# Mutations in a nanobody designed against a Herbaspirillum response regulator

The target is a Herbaspirillum response regulator with CheY-like receiver, AAA-type ATPase and DNA-binding domains, and the sequence used may cover only one domain.

Target sequence: MTASDPVILIIEDDEGLRMLARRRLEKRGYKVDSAGSIVQARSMVRDGGFDLLVIDYQLDDNMSGLDFYNELREEGVHIPAVMCSGFSDEWHVNEALRCGIAHVLPKTQDYLDELPDLVRLVLEQQAGTD

Starting nanobody, numbered sequentially along the chain: EVQLLESGGGLVQPGGSLRLSCAASGRSKNPPFMAWFRQAPGKERELVSEISIGGRTFYADSVKGRFTISRDNSKNTLYLQMNSLKPEDTAVYYCNAFVEDGLEVRSYWGQGTLVTVSS

Predicted structure:
């Protein structure tokens, strides 16, 4: 029984953070693609093939990352997601979890180093619950 | 706000050396991560090297052994020593600093400095 490497989509408008997050995940053996906008992300998700989304909450003036996640859910796309957010208050975290986000990762100075372990945990949880 | 001032670009022969500098100023001292990116004509911007405040480094495979990233935290300055330069290294080089604003990390970019490697 051989499984392919999980394929991760990073959705982050900050080019520097996007590229560094990608490198952190690739170093851990994931296949990683990235999108700098919701428009790009929507097209890529429609083409399929992703096992997990890493979505920044603050993406675009017109739509948050959580709004985009909800759009995907309404369209029947059920890819597990980790949300990266500068908002640490209980309301924002609870709202994301209520909508189905697997985990919220606060964007602290350590979040890029923490991200790969969290991605692994979420992927393991999906395998265990299915 | 963070302001990034790059210097050290220019025209150099293949095999030559340049040292890029990026002075960071503004509200945040000692960003947790700083990096050099580059963008060659007709290509996407790519990560060249990064360094953490603690000194942990990363290099793209194309520059390993030739480039050395460093930072001087007392001067809030990032450096890139580029040796054994090749025509493929021709690009605009950008300084990038990752700054925590509350619980959010954002990056700031310099304006870029052109490095041309040509005979």
């Amino acid at each position: 029984m051989t499984a392919s490497d999980p394929v991760i989509l990073i959705i982050e408008d900050d080019e520097g953070l996007r590229m560094l997050a990608r490198r952190r995940l690739e170093k851990r053996g994931y296949k990683v693609d990235s999108a700098g906008s919701i428009v790009q992300a929507r097209s890529m998700v429609r083409d399929g093939g992703f096992d997990l989304l890493v979505i920044d909450y603050q993406l675009d003036d017109n739509m948050s990352g959580l709004d985009f996640y909800n759009e995907l859910r309404e369209e029947g796309v059920h890819i597990p997601a980790v949300m990266c957010s500068g908002f640490s208050d209980e309301w924002h975290v609870n709202e994301a979890l209520r909508c189905g986000i697997a985990h919220v990762l606060p964007k602290t100075q350590d979040y890029l180093d923490e991200l790969p372990d969290l991605v692994r945990l979420v992927l393991e949880q999906q395998a265990g619950t299915d | 706000e963070v302001q990034l001032l790059e210097s050290g670009g220019g025209l150099v022969q293949p095999g030559g050396s340049l040292r890029l500098s990026c002075a960071a100023s503004g509200r945040s001292k000692n960003p947790p991560f700083m990096a050099w990116f580059r963008q060659a004509p007709g290509k996407e911007r790519e990560l060249v090297s990064e360094i953490s405040i603690g000194g942990r480094t990363f290099y793209a495979d194309s520059v390993k052994g030739r480039f050395t990233i460093s930072r001087d935290n007392s001067k809030n300055t990032l450096y890139l020593q580029m040796n054994s330069l090749k025509p493929e290294d021709t690009a605009v080089y950008y300084c990038n600093a990752f700054v925590e604003d509350g619980l959010e990390v954002r990056s700031y970019w310099g304006q870029g400095t052109l490095v041309t490697v040509s005979s």

All structures and binding effects described here are computed, not measured.

## R56Y and F58Q

Together, R56Y and F58Q in CDR2 leave predicted binding about the same as in the starting design. Binder Arg56 forms a salt bridge with target Asp113, whereas tyrosine finds no stable partner. At position 58, packing against target Arg23 gives way to a hydrogen bond with Lys27, and binder Lys64 ends up near the like-charged Arg23. The effects may cancel or each be small. The starting design remains the current lead.

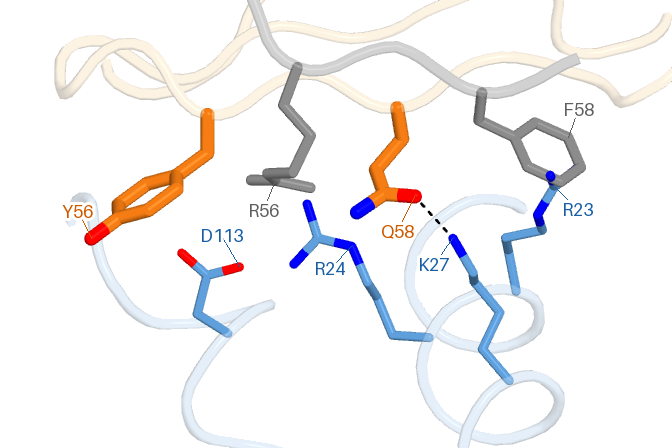
F58Q and R56Y with target Arg23, Arg24, Lys27 and Asp113, showing old side chains in gray, new ones in orange and target residues in blue. These views use one predicted model apiece and draw its polar contacts as dashes; the discussion ignores those that don't recur across predictions.

## L103V and R106P

The CDR3 pair L103V and R106P is predicted to diminish binding and is dropped. Binder Leu103 only grazes target Gly86, as binder Arg106 does target Asp14, yet the variant cannot be placed reliably on the target. Such light contacts do not explain the result, although proline might restrict the loop's backbone.

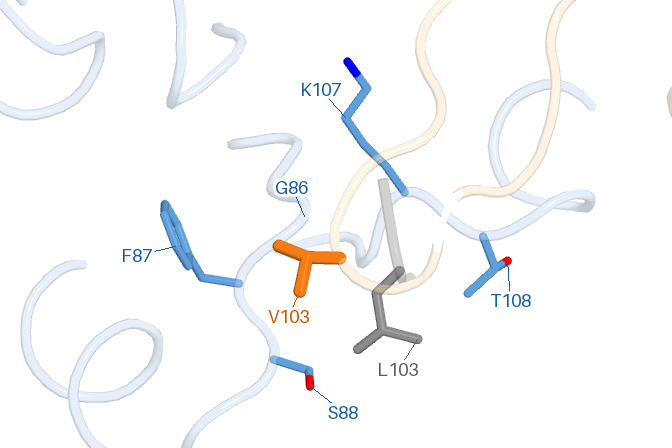
L103V, with the variant laid onto the earlier design's pose, near target Gly86, Phe87, Ser88, Lys107 and Thr108.

## F58D

With F58D, the modelled interface improves greatly. Where phenylalanine rests against target Arg23, aspartate forms salt bridges with both Arg23 and Lys27 and also packs against Lys27. These basic residues lie one helical turn apart, so a single carboxylate can reach both, which probably accounts for the gain. Elsewhere, binder Phe33 gains contact with target Asp113, while binder Glu104 comes near the like-charged target Asp56. This variant becomes the current lead.

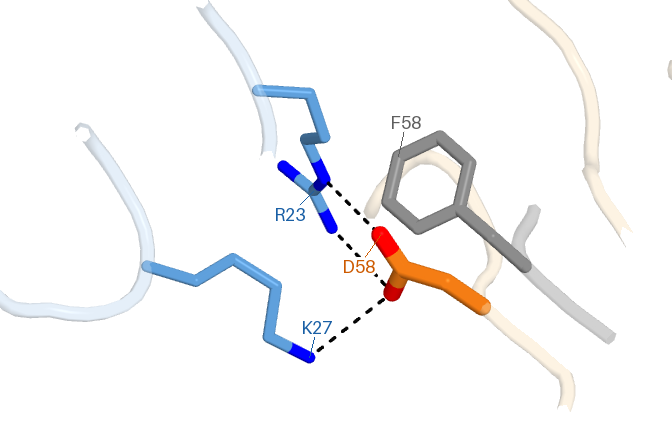
F58D beside target Arg23 and Lys27.

## P32E and D58Y

Combining P32E with D58Y is predicted to diminish binding sharply. In CDR1, glutamate lies against target Gln109 as proline does. Tyrosine at 58 packs on and hydrogen-bonds to target Arg23 but gives up both salt bridges. Binder Tyr59 also loses its backbone hydrogen bond to Arg23, and binder Phe33 leaves target Asp113. Removal of the negative charge at 58 is the likeliest cause, though P32E may contribute. Neither mutation is kept.

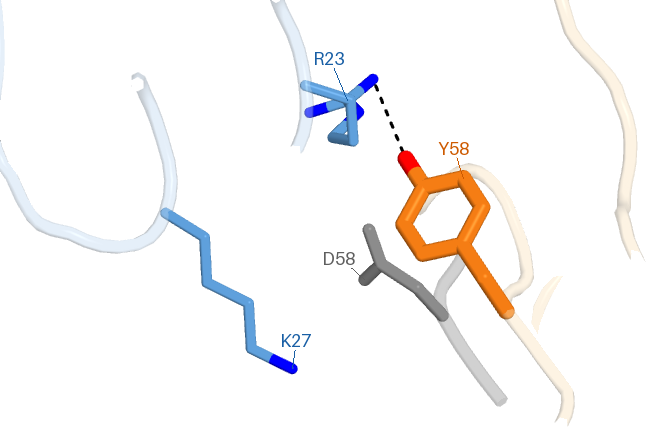
D58Y beside target Arg23 and Lys27.

## E104G and V105L

E104G and V105L, adjacent in CDR3, are predicted to boost binding. Glycine surrenders the salt bridge from binder Glu104 to target Lys107, but also removes a negative charge near target Asp56. In the current lead, binder Val105 packs against target Thr108 and Tyr111. The longer leucine reaches Leu17, Lys107, Tyr111 and Leu112, and its backbone hydrogen-bonds to that of Lys107. Binder Glu100 now contacts target Thr108.

Fuller hydrophobic packing and relief of repulsion could both help, and their shares cannot be separated. Both mutations are carried forward.

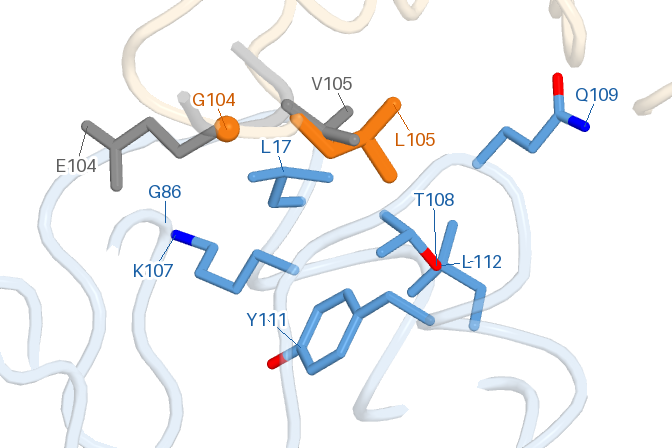
V105L and E104G with target Leu17, Gly86, Lys107, Thr108, Gln109, Tyr111 and Leu112.

## R56V

R56V makes little difference to the modelled interface and is not adopted. Binder Arg56 pairs with target Asp113 but also sits near the positive Arg24, while valine makes no lasting contact. Attraction and repulsion may roughly balance here, which would also fit the earlier variant with tyrosine at this position.

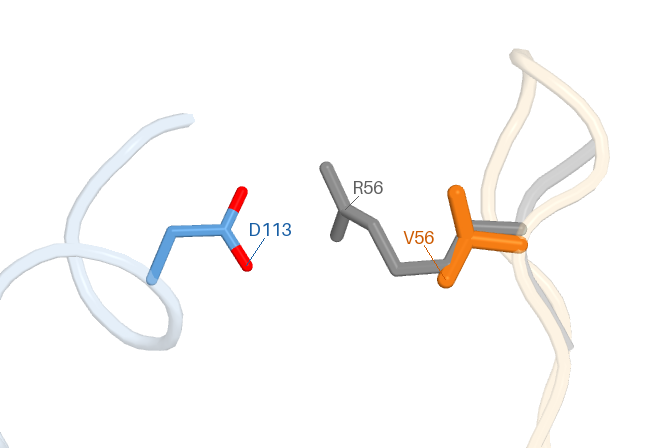
R56V near target Asp113.

## R106Q

Predicted binding holds steady with R106Q. Binder Arg106 brushes target Asp14 and Leu17, and glutamine brushes only Asp14. The arginine forms no salt bridge, so its charge appears dispensable. The current lead is unchanged.

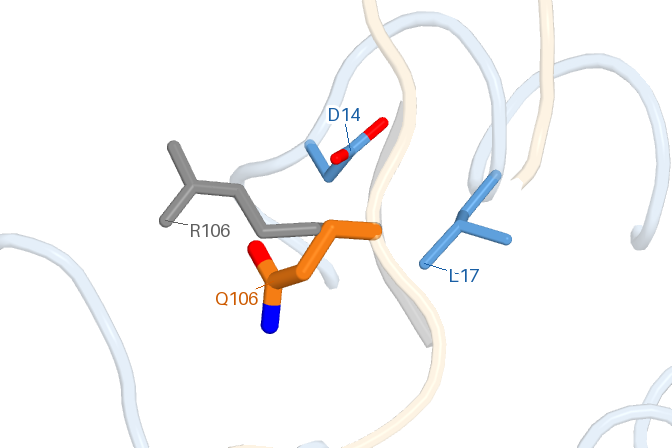
R106Q near target Asp14 and Leu17.

## F33I and S107V

The modelled interface deteriorates markedly with F33I and S107V. Binder position 33 switches its packing from target Asp113 to Leu112. Binder Ser107 hydrogen-bonds to target Asp14 through both backbone and side chain, whereas valine merely lies against Asp14 and Leu17. Binder Leu105 also loses target Tyr111 and Leu112, although binder Phe37 and Glu100 gain contacts with target Gly16 and Gln109, respectively. Replacing a hydroxyl with a nonpolar group beside a carboxylate is plausibly costly, but this pair does not isolate that effect. Both mutations are discarded.

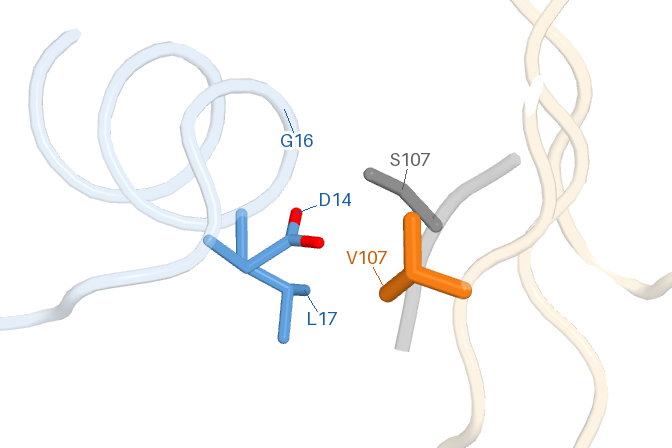
S107V beside target Asp14, Gly16 and Leu17.

## E50F and G104T

Introducing E50F with G104T is predicted to diminish binding, and the current lead stays. Phenylalanine preserves the packing of binder Glu50 against target Leu20 but cannot replace its salt bridge to Arg24. Threonine, like glycine, makes only glancing contact with target Gly86 and Lys107, adding a touch on Gln58. Binder Phe33 loses target Asp113, binder Leu105 loses target Leu112, and binder Lys64 approaches the like-charged Lys27. The missing salt bridge, the added bulk at 104, or both may be responsible.

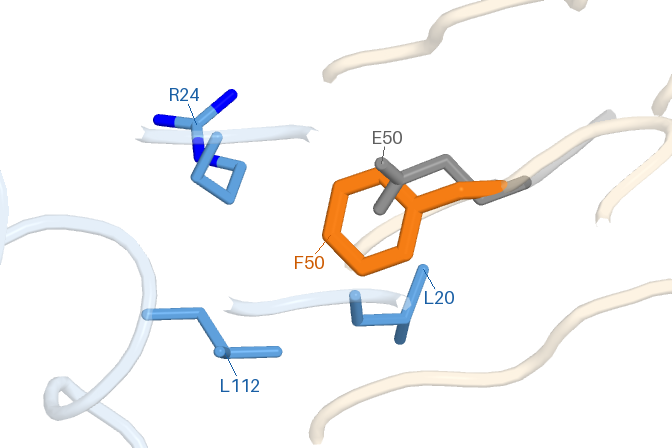
E50F with target Leu20, Arg24 and Leu112.

## S107Y

On its own, S107Y causes a large drop in predicted binding and is rejected. The lead's serine is hydrogen-bonded to target Asp14, but with tyrosine no dependable binding orientation emerges. Tyrosine also carries a hydroxyl, so the likely difficulty is a ring too large for the space that serine occupies.

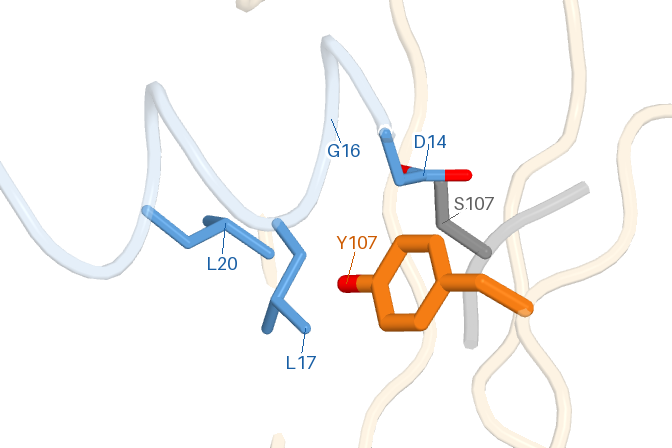
S107Y with target Asp14, Gly16, Leu17 and Leu20.

## G104N

Under G104N, the modelled interface deteriorates. Asparagine makes more contact than glycine, hydrogen-bonding to target Gln58 and packing against Gly86, and binder Glu100 gains contact with target Gln109. However, binder Leu105 loses target Leu112, as it does in the threonine variant. Glycine may allow a loop shape that larger residues disturb, at a cost that the new hydrogen bond does not repay. Gly104 is retained.

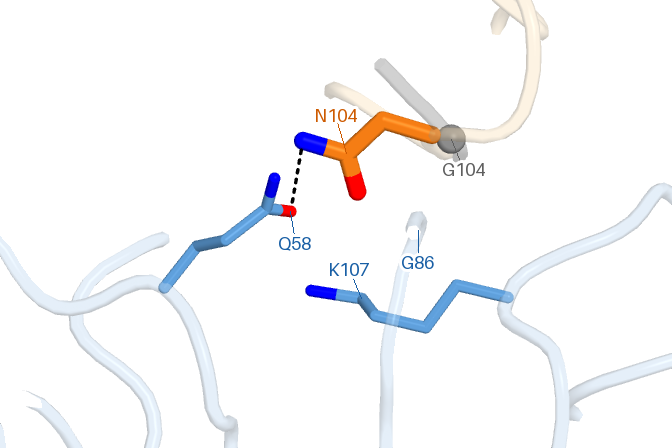
G104N with target Gln58, Gly86 and Lys107.

## Y59D

Y59D has no clear effect on predicted binding and is not taken forward. Binder position 59 hydrogen-bonds to target Arg23 through its backbone, which aspartate does just as tyrosine does. The added negative charge forms no salt bridge, so merely being next to Asp58 in the sequence seems insufficient.

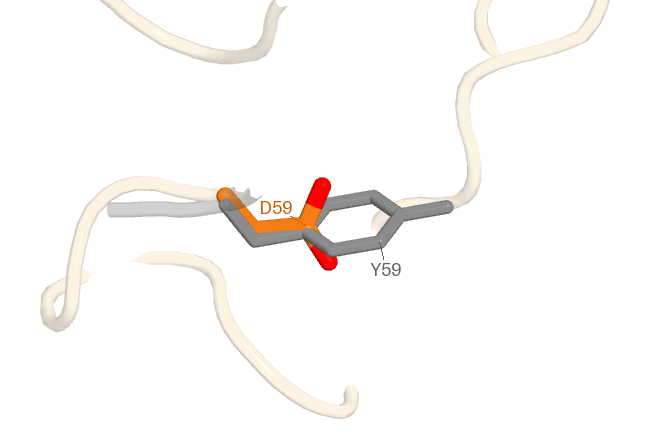
Y59D, with no target residue close enough to be drawn.

## Y59E and G102F

The modelled interface is essentially unchanged by Y59E with G102F. Glutamate keeps the backbone hydrogen bond to target Arg23, and its extra length over aspartate brings no new partner. At CDR3 position 102, neither glycine nor phenylalanine engages the target consistently. The current lead stands.

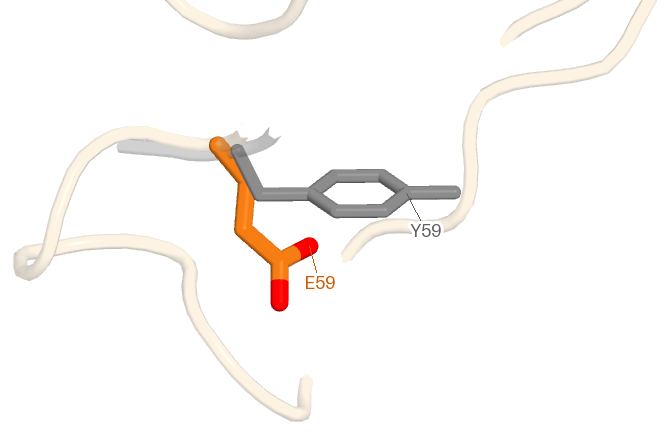
Y59E, with no target residue near enough to be shown.

## F33N and F98L

When F33N and F98L are combined, the modelled interface improves. Binder Phe33 packs against target Asp113, while asparagine only skims Leu20, Arg24 and Leu112. At binder position 98, leucine keeps the phenylalanine's contacts with target Leu17 and Leu20 and exchanges Gly16 for Leu112. Binder Leu105 meanwhile releases Leu112, and binder Lys64 lies near the like-charged Arg23.

The smaller side chains may fit more easily against the target's three leucines, but neither mutation can be credited alone. This variant becomes the current lead.

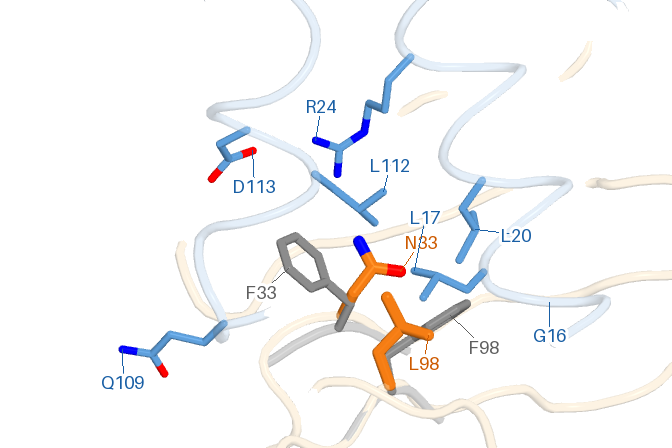
F98L and F33N with target Gly16, Leu17, Leu20, Arg24, Gln109, Leu112 and Asp113.

## L105P and S107F

Predicted binding falls steeply with L105P and S107F, and neither is kept. In the current lead, binder Leu105 packs against target Leu17, Lys107 and Tyr111 and shares a backbone hydrogen bond with Lys107, while binder Ser107 holds target Asp14. The variant has no trustworthy docked structure. Proline lacks a backbone NH, and phenylalanine probably crowds its site as tyrosine appears to, so either could be disruptive.

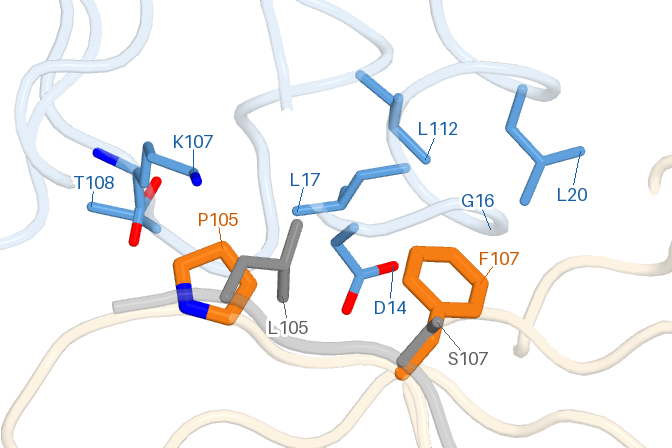
S107F and L105P with target Asp14, Gly16, Leu17, Leu20, Lys107, Thr108 and Leu112.

## L105P and S107D

Pairing L105P with S107D is also predicted to diminish binding greatly. Proline still packs against target Lys107 and Tyr111 but loses Leu17 and the backbone hydrogen bond. Aspartate hydrogen-bonds to the backbone of target Gly16, yet replaces the serine's bonds to Asp14 with a close approach of two negative charges. Binder Leu98 and Glu100 lose target Leu112 and Thr108, respectively, while binder Leu103 gains target Phe87. Repulsion and looser CDR3 packing may both contribute. The variant is set aside.

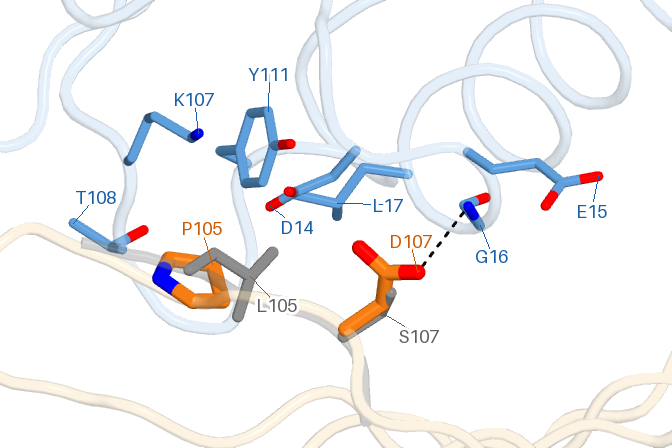
L105P and S107D with target Asp14, Glu15, Gly16, Leu17, Lys107, Thr108 and Tyr111.

## Y59H and L98A

Y59H with L98A leaves the modelled interface roughly level with the current lead, which is retained. Histidine preserves the backbone hydrogen bond to target Arg23. Alanine gives up the leucine's packing on target Leu17, Leu20 and Leu112, keeping only a faint contact with Leu17. Binder Asn33 now packs against Leu112 and binder Ser107 against Leu17, which may compensate.

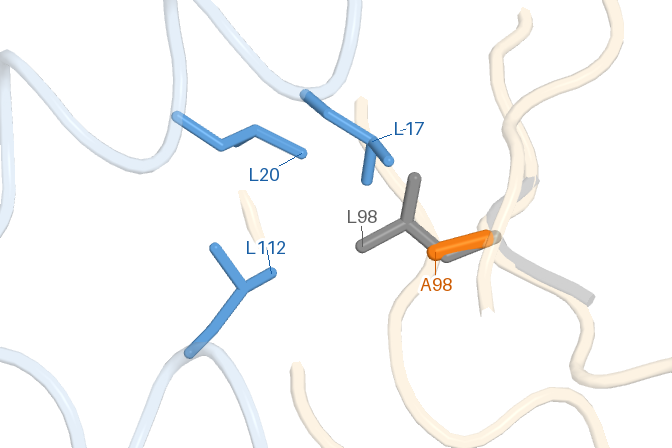
L98A with target Leu17, Leu20 and Leu112.

## Final design and target preferences

The best design overall carries F33N, F58D, F98L, E104G and V105L. It is modelled with confidence and is predicted to bind far better than the starting nanobody.

Final sequence: EVQLLESGGGLVQPGGSLRLSCAASGRSKNPPNMAWFRQAPGKERELVSEISIGGRTDYADSVKGRFTISRDNSKNTLYLQMNSLKPEDTAVYYCNALVEDGLGLRSYWGQGTLVTVSS

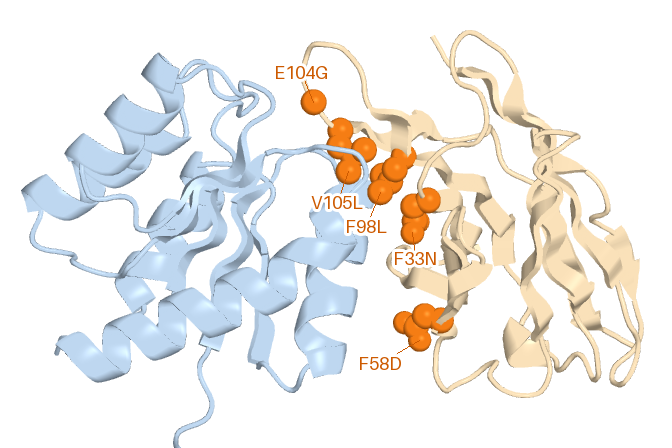
The whole final complex, with the target in pale blue, the binder in pale orange and side chains that differ from the start as orange spheres.

The predictions favor acidic residues facing the target's basic helix: binder Asp58 against Arg23 and Lys27 and, less certainly, Glu50 against Arg24. In CDR3 they favor a small hydrogen-bonding serine at 107 beside target Asp14, and leucine at 105 against target Leu17, Lys107 and Tyr111, preceded by glycine at 104. Leu98 with Asn33 suits the target's leucine patch, although alanine at 98 is tolerated in the one combination tried.

Framework residues Phe37, Arg45, Leu47 and Trp109 contact the target helix spanning Glu15 to Arg23, but their requirements are untested. Binder positions 56, 59 and 102 tolerate the substitutions tried, and 106 accepts glutamine.

The predictions disfavor an aromatic ring at binder position 107 or 58, and asparagine at 104. Valine or aspartate at 107, threonine at 104, phenylalanine at 50 and proline at 105 or 106 are also best avoided, with the caution that each is seen only alongside another mutation.